The target was the exonuclease domain of the PolC-type DNA polymerase III from Thermotoga petrophila.

Target sequence: FVVLDFETTGLDPQVDEIIEIGAVKIQDGQIVDEYHTLIKPSREISRRSSEITGITQEMLENKRSIEEVLPEFLGFLENSIIVAHNANFDYRFLRLWIKKVMGLDWERPYIDTLALAKSLLKMRSYSLDSVVEKLGLGPFRHHRALDDARVTAQVF

Starting minibinder, 79 residues: MTVEEYRRQFLREGREVDAALARLERQSRDPRQIAYIRMLRFWVAAWLVQVEAAETHREYELVGEILEAFQREVRKIAA

The two are predicted to dock like this:
Amino acid sequence: FVVLDFETTGLDPQVDEIIEIGAVKIQDGQIVDEYHTLIKPSREISRRSSEITGITQEMLENKRSIEEVLPEFLGFLENSIIVAHNANFDYRFLRLWIKKVMGLDWERPYIDTLALAKSLLKMRSYSLDSVVEKLGLGPFRHHRALDDARVTAQVF
Amino acid sequence: MTVEEYRRQFLREGREVDAALARLERQSRDPRQIAYIRMLRFWVAAWLVQVEAAETHREYELVGEILEAFQREVRKIAA
């Protein structure tokens, strides 16, 4: 299993870009690997996007492009089931950009925890940590350590 | 098989996985294993919502891979 979260420049994978990836790989109930990177977008990040995400153009200028990151990240994901809060959003971004950058029709199985939270608990917050806490499932190990540069994105 | 037959099968098998995890949770004396089982039960519940919503054979192929992964985890914990 790989638990992942993205920061993007916006909500539309057709025109918006992934600018941060955070992911942890879980095997036998333990975190066995972590992946984190910022990604330099093809266009300068807008002031509005920077304010929402907490990610500035200066933070991105010396970072790798999506073309450099995606092959490495696909290697990290290999043979894993993807888990994310609102995974449909992150998965759509990932599939579209893999197609754009690498020319591949890529698919992996994924679990989206947001739909369960909406239907069962009617929570105001949809973060994975909030859902886990409300269900009494215990802390999700170190997922939040990957978010230190991110403005909290609640929903689309 | 039809999409509806897949849906019924995966719902049944998923509920069996959750029942097995519930038994393992009650039997475990290791707090770390209990936390892992609870996380898996949460993911099974989220996956069952996806099974209910799936409409195409392609969606059920992907859903089936997840079920197999859960069944493997149950066997590992039970060993």

The site centered on hydrophobic strand residues of the target (F1, V3, V83 and I111), flanked by a helix bearing T113 and L116 and by loops carrying the charged D28, E107 and R108. The binder covered it with helices 2 and 3. All structures and binding effects described here were predicted by computation, and none was measured. Each trial applied one or more changes to the template, meaning the best design up to that point.

## Trial 1: M39H+F42V+A69D

Computed binding went down with M39H+F42V+A69D. In the template, binder M39 lay against target I26, binder F42 against target T113, L116 and L135, and binder A69 just reached target F1 and I81. The variant could not be placed on the target with confidence, so there were no new contacts to compare. Bringing polar groups to hydrophobic surfaces may have been costly, but no single change could be blamed.

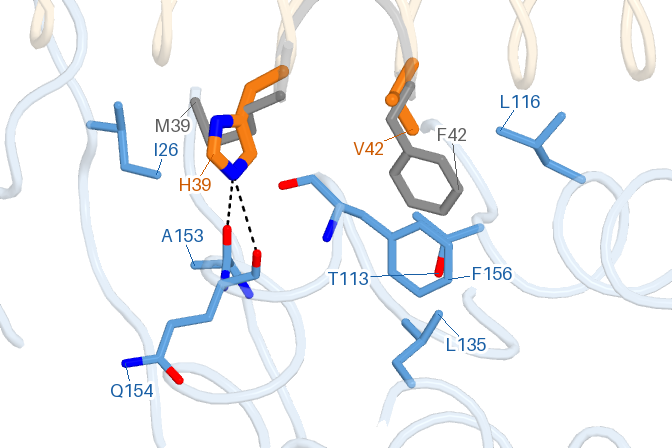
F42V and M39H near target I26, T113, L116 and L135, with old side chains in gray, new ones in orange and target residues in blue. In every panel, a dashed line is a polar contact in that particular model; only those that persist from model to model count as bonds in the text.

## Trial 2: W43F

W43F was computed to be unfavorable. The tryptophan on binder helix 2 had covered target F1, V3 and V83, whereas phenylalanine traded V3 for I111. The salt bridge from binder E65 to target R108 also disappeared. The larger ring probably filled this hydrophobic patch more completely.

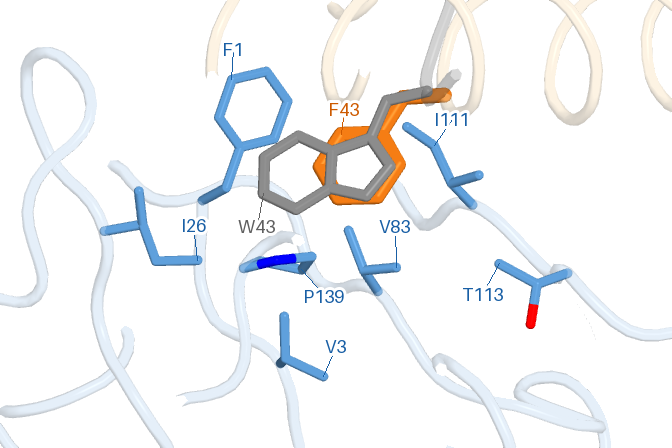
W43F among target F1, V3, V83 and I111.

## Trial 3: F42R+A69L

The pair F42R+A69L lowered computed binding. Arginine exchanged the phenylalanine's contacts with target T113, L116 and L135 for F156, while leucine on binder helix 3 settled against target F1 and I81. Either a charge in nonpolar surroundings or extra bulk at binder position 69 could have been responsible.

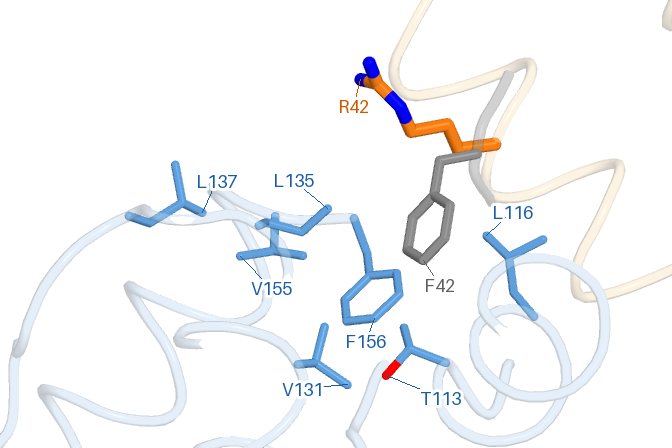
F42R with target T113, L116, L135 and F156.

## Trial 4: Q33E+A54G+E65R

With Q33E+A54G+E65R, computed binding fell. Binder positions 33 and 54 had no stable contact with the target before or after, but E65R turned a salt bridge with target R108 into a meeting of positive charges. The binder also shifted, and its Q50 lost a hydrogen bond to the backbone of target Y110. Repulsion or a more flexible loop at the new glycine might have contributed, though this trial could not separate them.

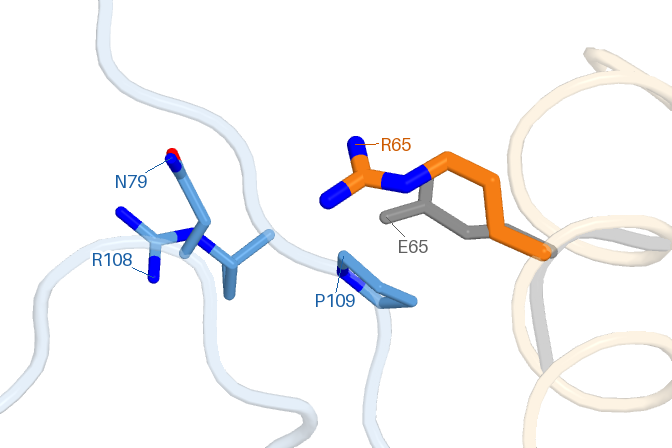
E65R beside target R108 and P109, with the old binder superimposed on the new pose.

## Trial 5: F42L+E65Q

F42L+E65Q was computed to be unfavorable. Leucine still touched target L116 and reached F156, but gave up T113 and L135. Glutamine stayed against target P109 but lacked the charge for a salt bridge with R108. Either loss may have mattered.

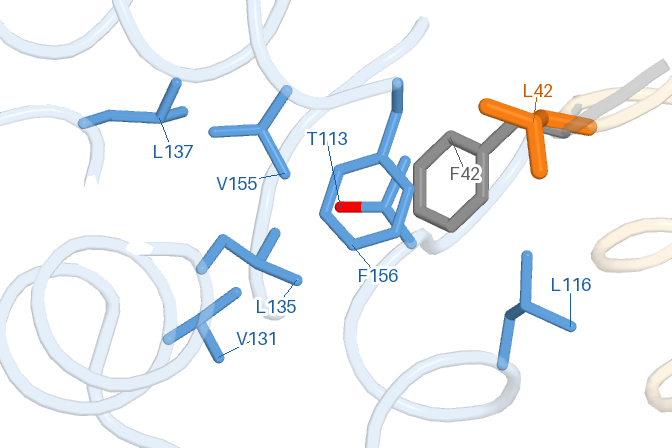
F42L near target T113, L116, L135 and F156.

## Trial 6: F42S+F70M

Computed binding hardly moved with F42S+F70M, and the template was kept. Serine touched only target F156, and methionine on binder helix 3 retained target F1 but not I111. Meanwhile, binder W43 gained a hydrogen bond to the backbone of target F156. That bond had also appeared in trial 3, so the contacts did not readily explain why these losses were tolerated.

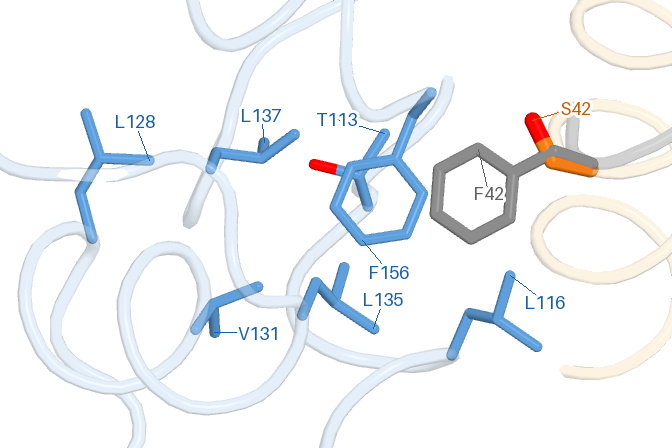
F42S alongside target T113, L116, L135 and F156.

## Trial 7: E65R

On its own, E65R was computed to be neutral, and it was not adopted. Arginine remained against target P109, although its charge now sat near the like charge of target R108. The salt bridge therefore seemed dispensable, as exposed ones often are, and this reversal alone did not account for trial 4.

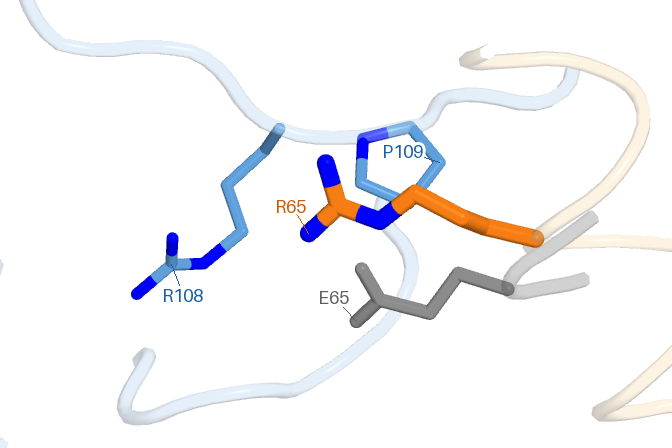
E65R next to target R108 and P109.

## Trial 8: L62H

Computed binding went up slightly with L62H, which entered the template. Leucine on binder helix 3 had only grazed target P109. Histidine lay along target E107, R108 and P109 and formed a hydrogen bond to E107. A ring that can both pack and donate a hydrogen bond plausibly suited this charged loop.

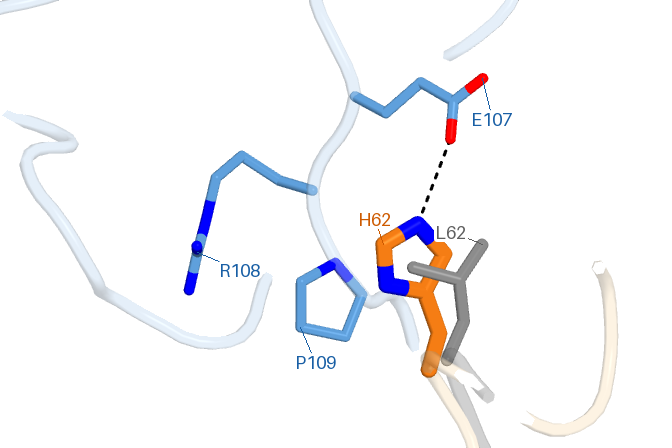
L62H with target E107, R108 and P109.

## Trial 9: F42V+E61A

F42V+E61A left computed binding about level and was set aside. In the current template, binder F42 met target T113, L116 and F156, of which valine kept only F156. Binder position 61 had no lasting contact in either form. Tolerance of valine here suggested that the trouble in trial 1 involved M39H or A69D, although the templates differed.

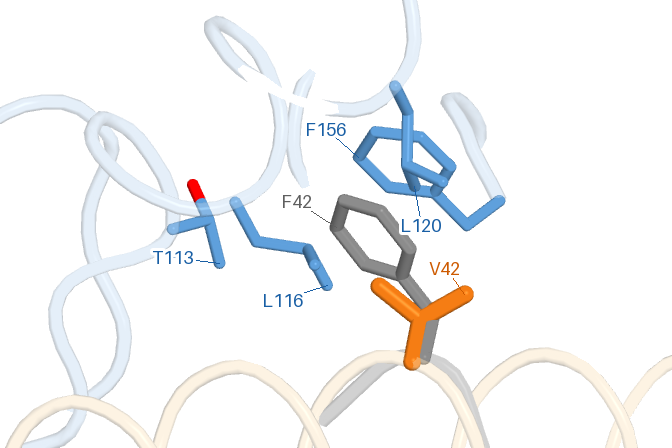
F42V near target T113, L116 and F156.

## Trial 10: F42T+A69I

Computed binding dropped with F42T+A69I. Threonine, like the similarly shaped valine, retained only target F156. Isoleucine pressed against target F1 and I81, and binder H62 lost touch with target R108. As in trial 3, a larger residue at binder position 69 accompanied a poorer prediction, hinting at limited room there.

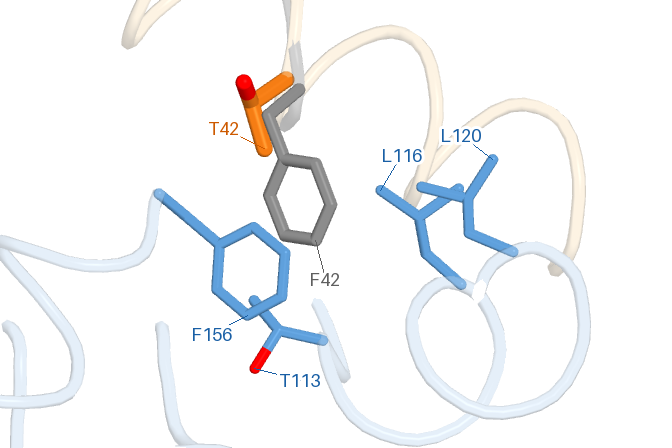
F42T beside target T113, L116 and F156.

## Trial 11: Y36W+F42I+L48M

Y36W+F42I+L48M was computed to be favorable, and all three changes to binder helix 2 were carried forward. Tryptophan preserved the tyrosine's contacts with target D28 and G29 and extended to I26, which binder M39 released. Methionine at binder position 48 reached target L135 and L137, where leucine had made no stable contact. Isoleucine merely brushed the target around L116. The added hydrophobic contacts may have outweighed the loss of the phenylalanine ring, but the credit belonged to the set.

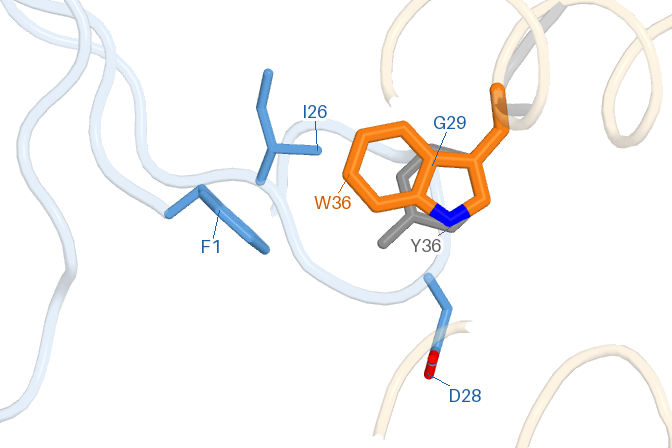
Y36W with target F1, I26, D28 and G29, the old binder overlaid on the new pose.

## Trial 12: M1Q+H62L+E65Q

M1Q+H62L+E65Q made little difference to computed binding, so the template stood. Binder position 1 stayed off the interface. Binder positions 62 and 65 lost their hydrogen bond to target E107 and salt bridge to R108, respectively, while both still touched P109. New packing elsewhere, including binder W36 against target F1, may have compensated.

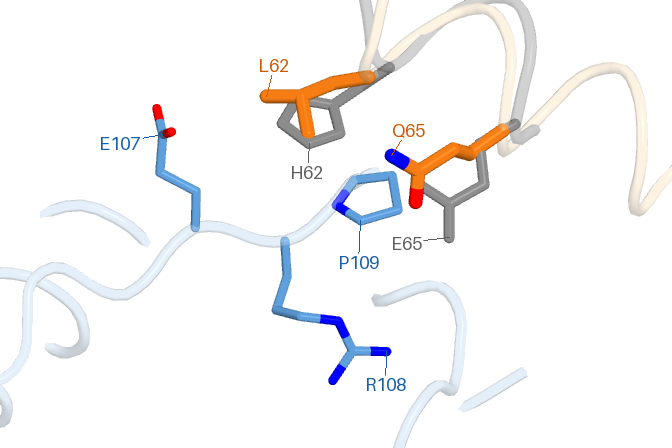
H62L and E65Q by target E107, R108 and P109.

## Trial 13: Q9R

Q9R was computed to be neutral and was not retained. Neither glutamine nor arginine at this position on binder helix 1 engaged the target consistently. Contacts elsewhere moved in both directions, with binder M39 gaining target A153 and Q154 and binder V49 losing target A115.

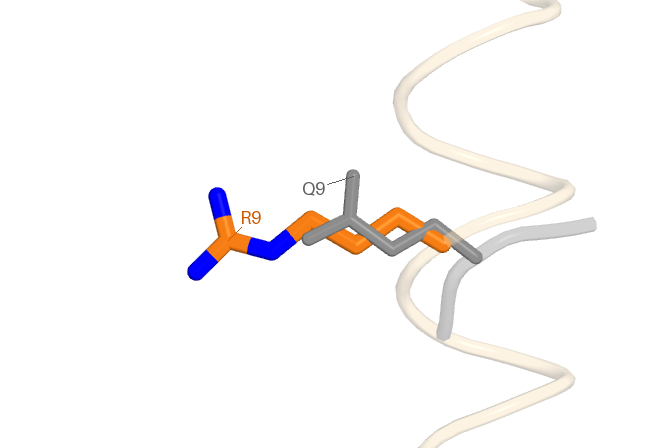
Q9R, with no target residue near enough to show.

## Trial 14: Q9R+Y60M

Computed binding rose with Q9R+Y60M, and both changes joined the template. Neither position held a stable contact with the target before or after, and the only gain was binder M39 against target A153. Since Q9R alone had been neutral, the result pointed to Y60M on helix 3 or to the combination. The contacts offered no clear mechanism.

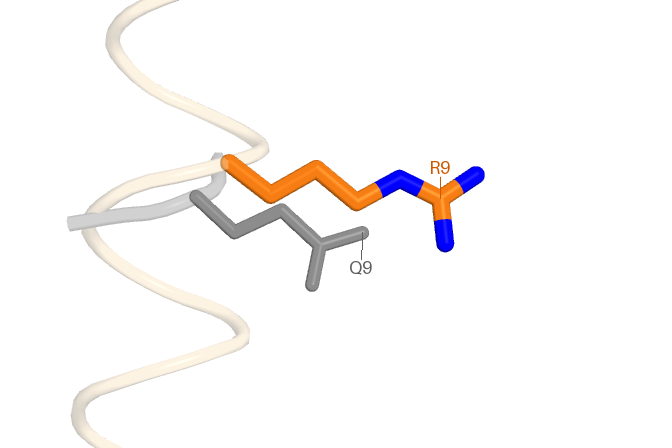
Q9R on the binder, with no target residue in drawing range.

## Trial 15: A53D+E55D

After A53D+E55D, computed binding was essentially unchanged, and the pair was dropped. These positions, at the end of binder helix 2 and in the following loop, stayed clear of the target, probably leaving the aspartates in water. A new hydrogen bond from binder R41 to target H142 came alongside lost packing at binder M39.

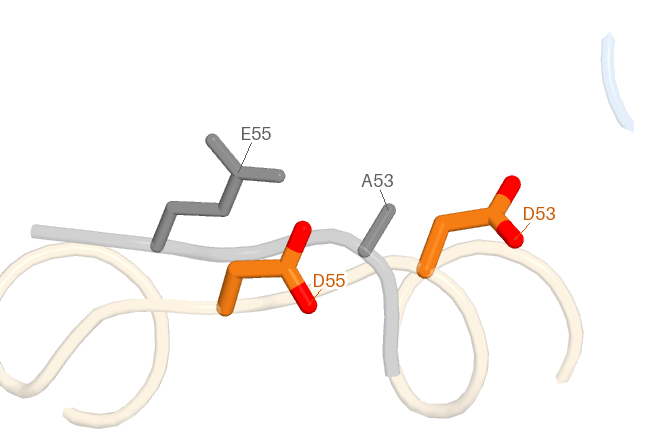
A53D and E55D, with no target residue close enough to appear.

## Trial 16: V3I

V3I had no appreciable effect on computed binding and was left out. Neither side chain, near the start of binder helix 1, made lasting contact with the target, so the extra carbon presumably had little to contribute.

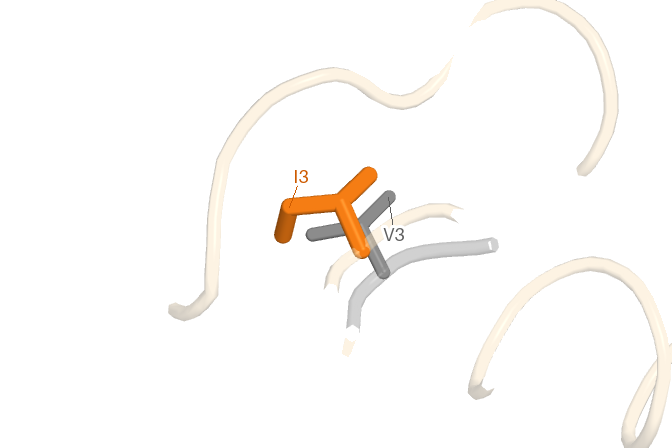
Binder change V3I, too far from the target for any of its residues to be drawn.

## Trial 17: M39Y

M39Y was computed to be unfavorable. Methionine on binder helix 2 had rested on target A153 and F156. Tyrosine contacted target Q154, V155 and F156 and formed a hydrogen bond to the Q154 backbone. However, binder W43 lost target V3, and binder V49 lost target A115 and L116. The rigid ring may have gained its hydrogen bond at the expense of packing along the rest of the helix.

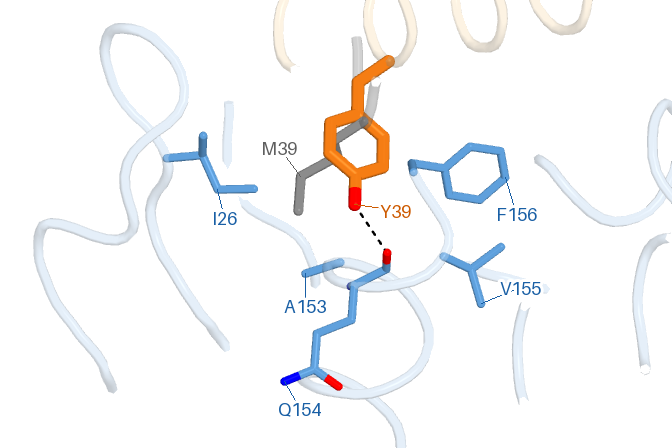
M39Y among target A153, Q154, V155 and F156.

## Trial 18: F10Y

Computed binding held steady with F10Y, which was not kept. Neither ring on binder helix 1 engaged the target. Small rearrangements, including a hydrogen bond from binder R38 to the backbone of target F156, brought no evident net benefit.

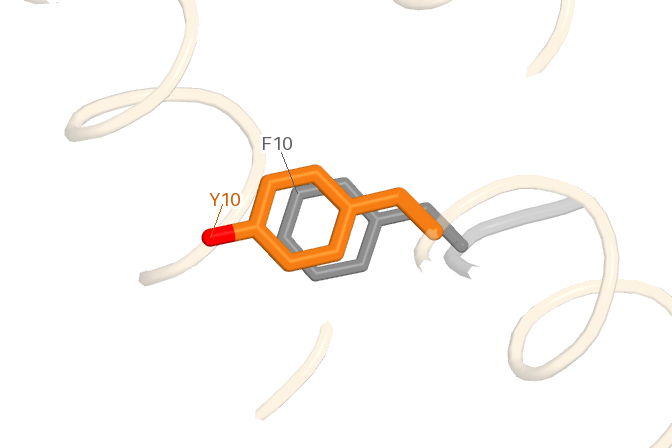
F10Y, with no target residue near enough to include.

## Trial 19: I42F

The reversion I42F was computed to be slightly favorable and was accepted. Where isoleucine had only skimmed target L116, phenylalanine lay against T113, L116 and F156. Binder A46 also gained target T113, although binder V49 lost target A115 and L116. The ring's longer reach seemed a modest advantage, consistent with the tolerance of smaller residues in trials 6 and 9.

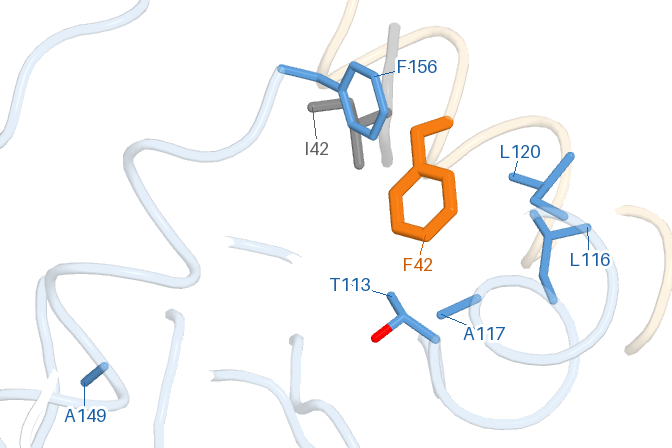
I42F with target T113, L116 and F156.

## The final design and what the predictions favor

Trial 19 gave the best design, with computed binding far above that of the start. It carried Q9R+Y36W+L48M+Y60M+L62H, and its interface was predicted with confidence.

Final sequence: MTVEEYRRRFLREGREVDAALARLERQSRDPRQIAWIRMLRFWVAAWMVQVEAAETHREMEHVGEILEAFQREVRKIAA

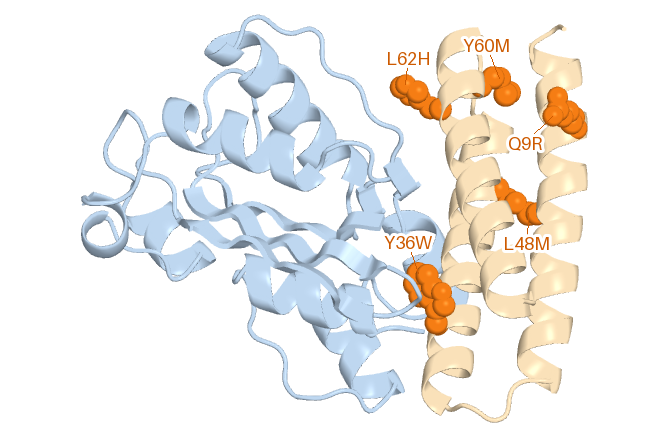
The whole final complex, with the target in pale blue, the binder in pale orange and side chains that differ from the start as orange spheres.

The predictions favored a broad hydrophobic face on binder helix 2. Tryptophan was preferred to phenylalanine at binder position 43, over target F1, V3 and V83, and flexible methionine was preferred to tyrosine at binder position 39. Phenylalanine had a slight edge over isoleucine at binder position 42. Binder W36, covering target F1, I26, D28 and G29, belonged to a favorable combination. So did binder M48 and M60, though neither was part of the final interface.

Binder Q50 supplied hydrogen bonds to the backbone of target Y110 and D112, while the hydrophobic I66 and F70 of binder helix 3 covered target I111 and its neighbors. At the charged edges, binder R58 paired with target E107 and binder K76 with target D28. None of these was varied alone, so their importance was inferred from the modelled structure. A histidine at binder position 62, able to hydrogen bond with target E107, was mildly favored, whereas the negative charge at binder position 65 appeared optional.

The predictions argued against a smaller ring at binder position 43 and against tyrosine at 39. They also suggested keeping binder position 69 small, since every replacement of its alanine accompanied lower computed binding, although always together with other changes.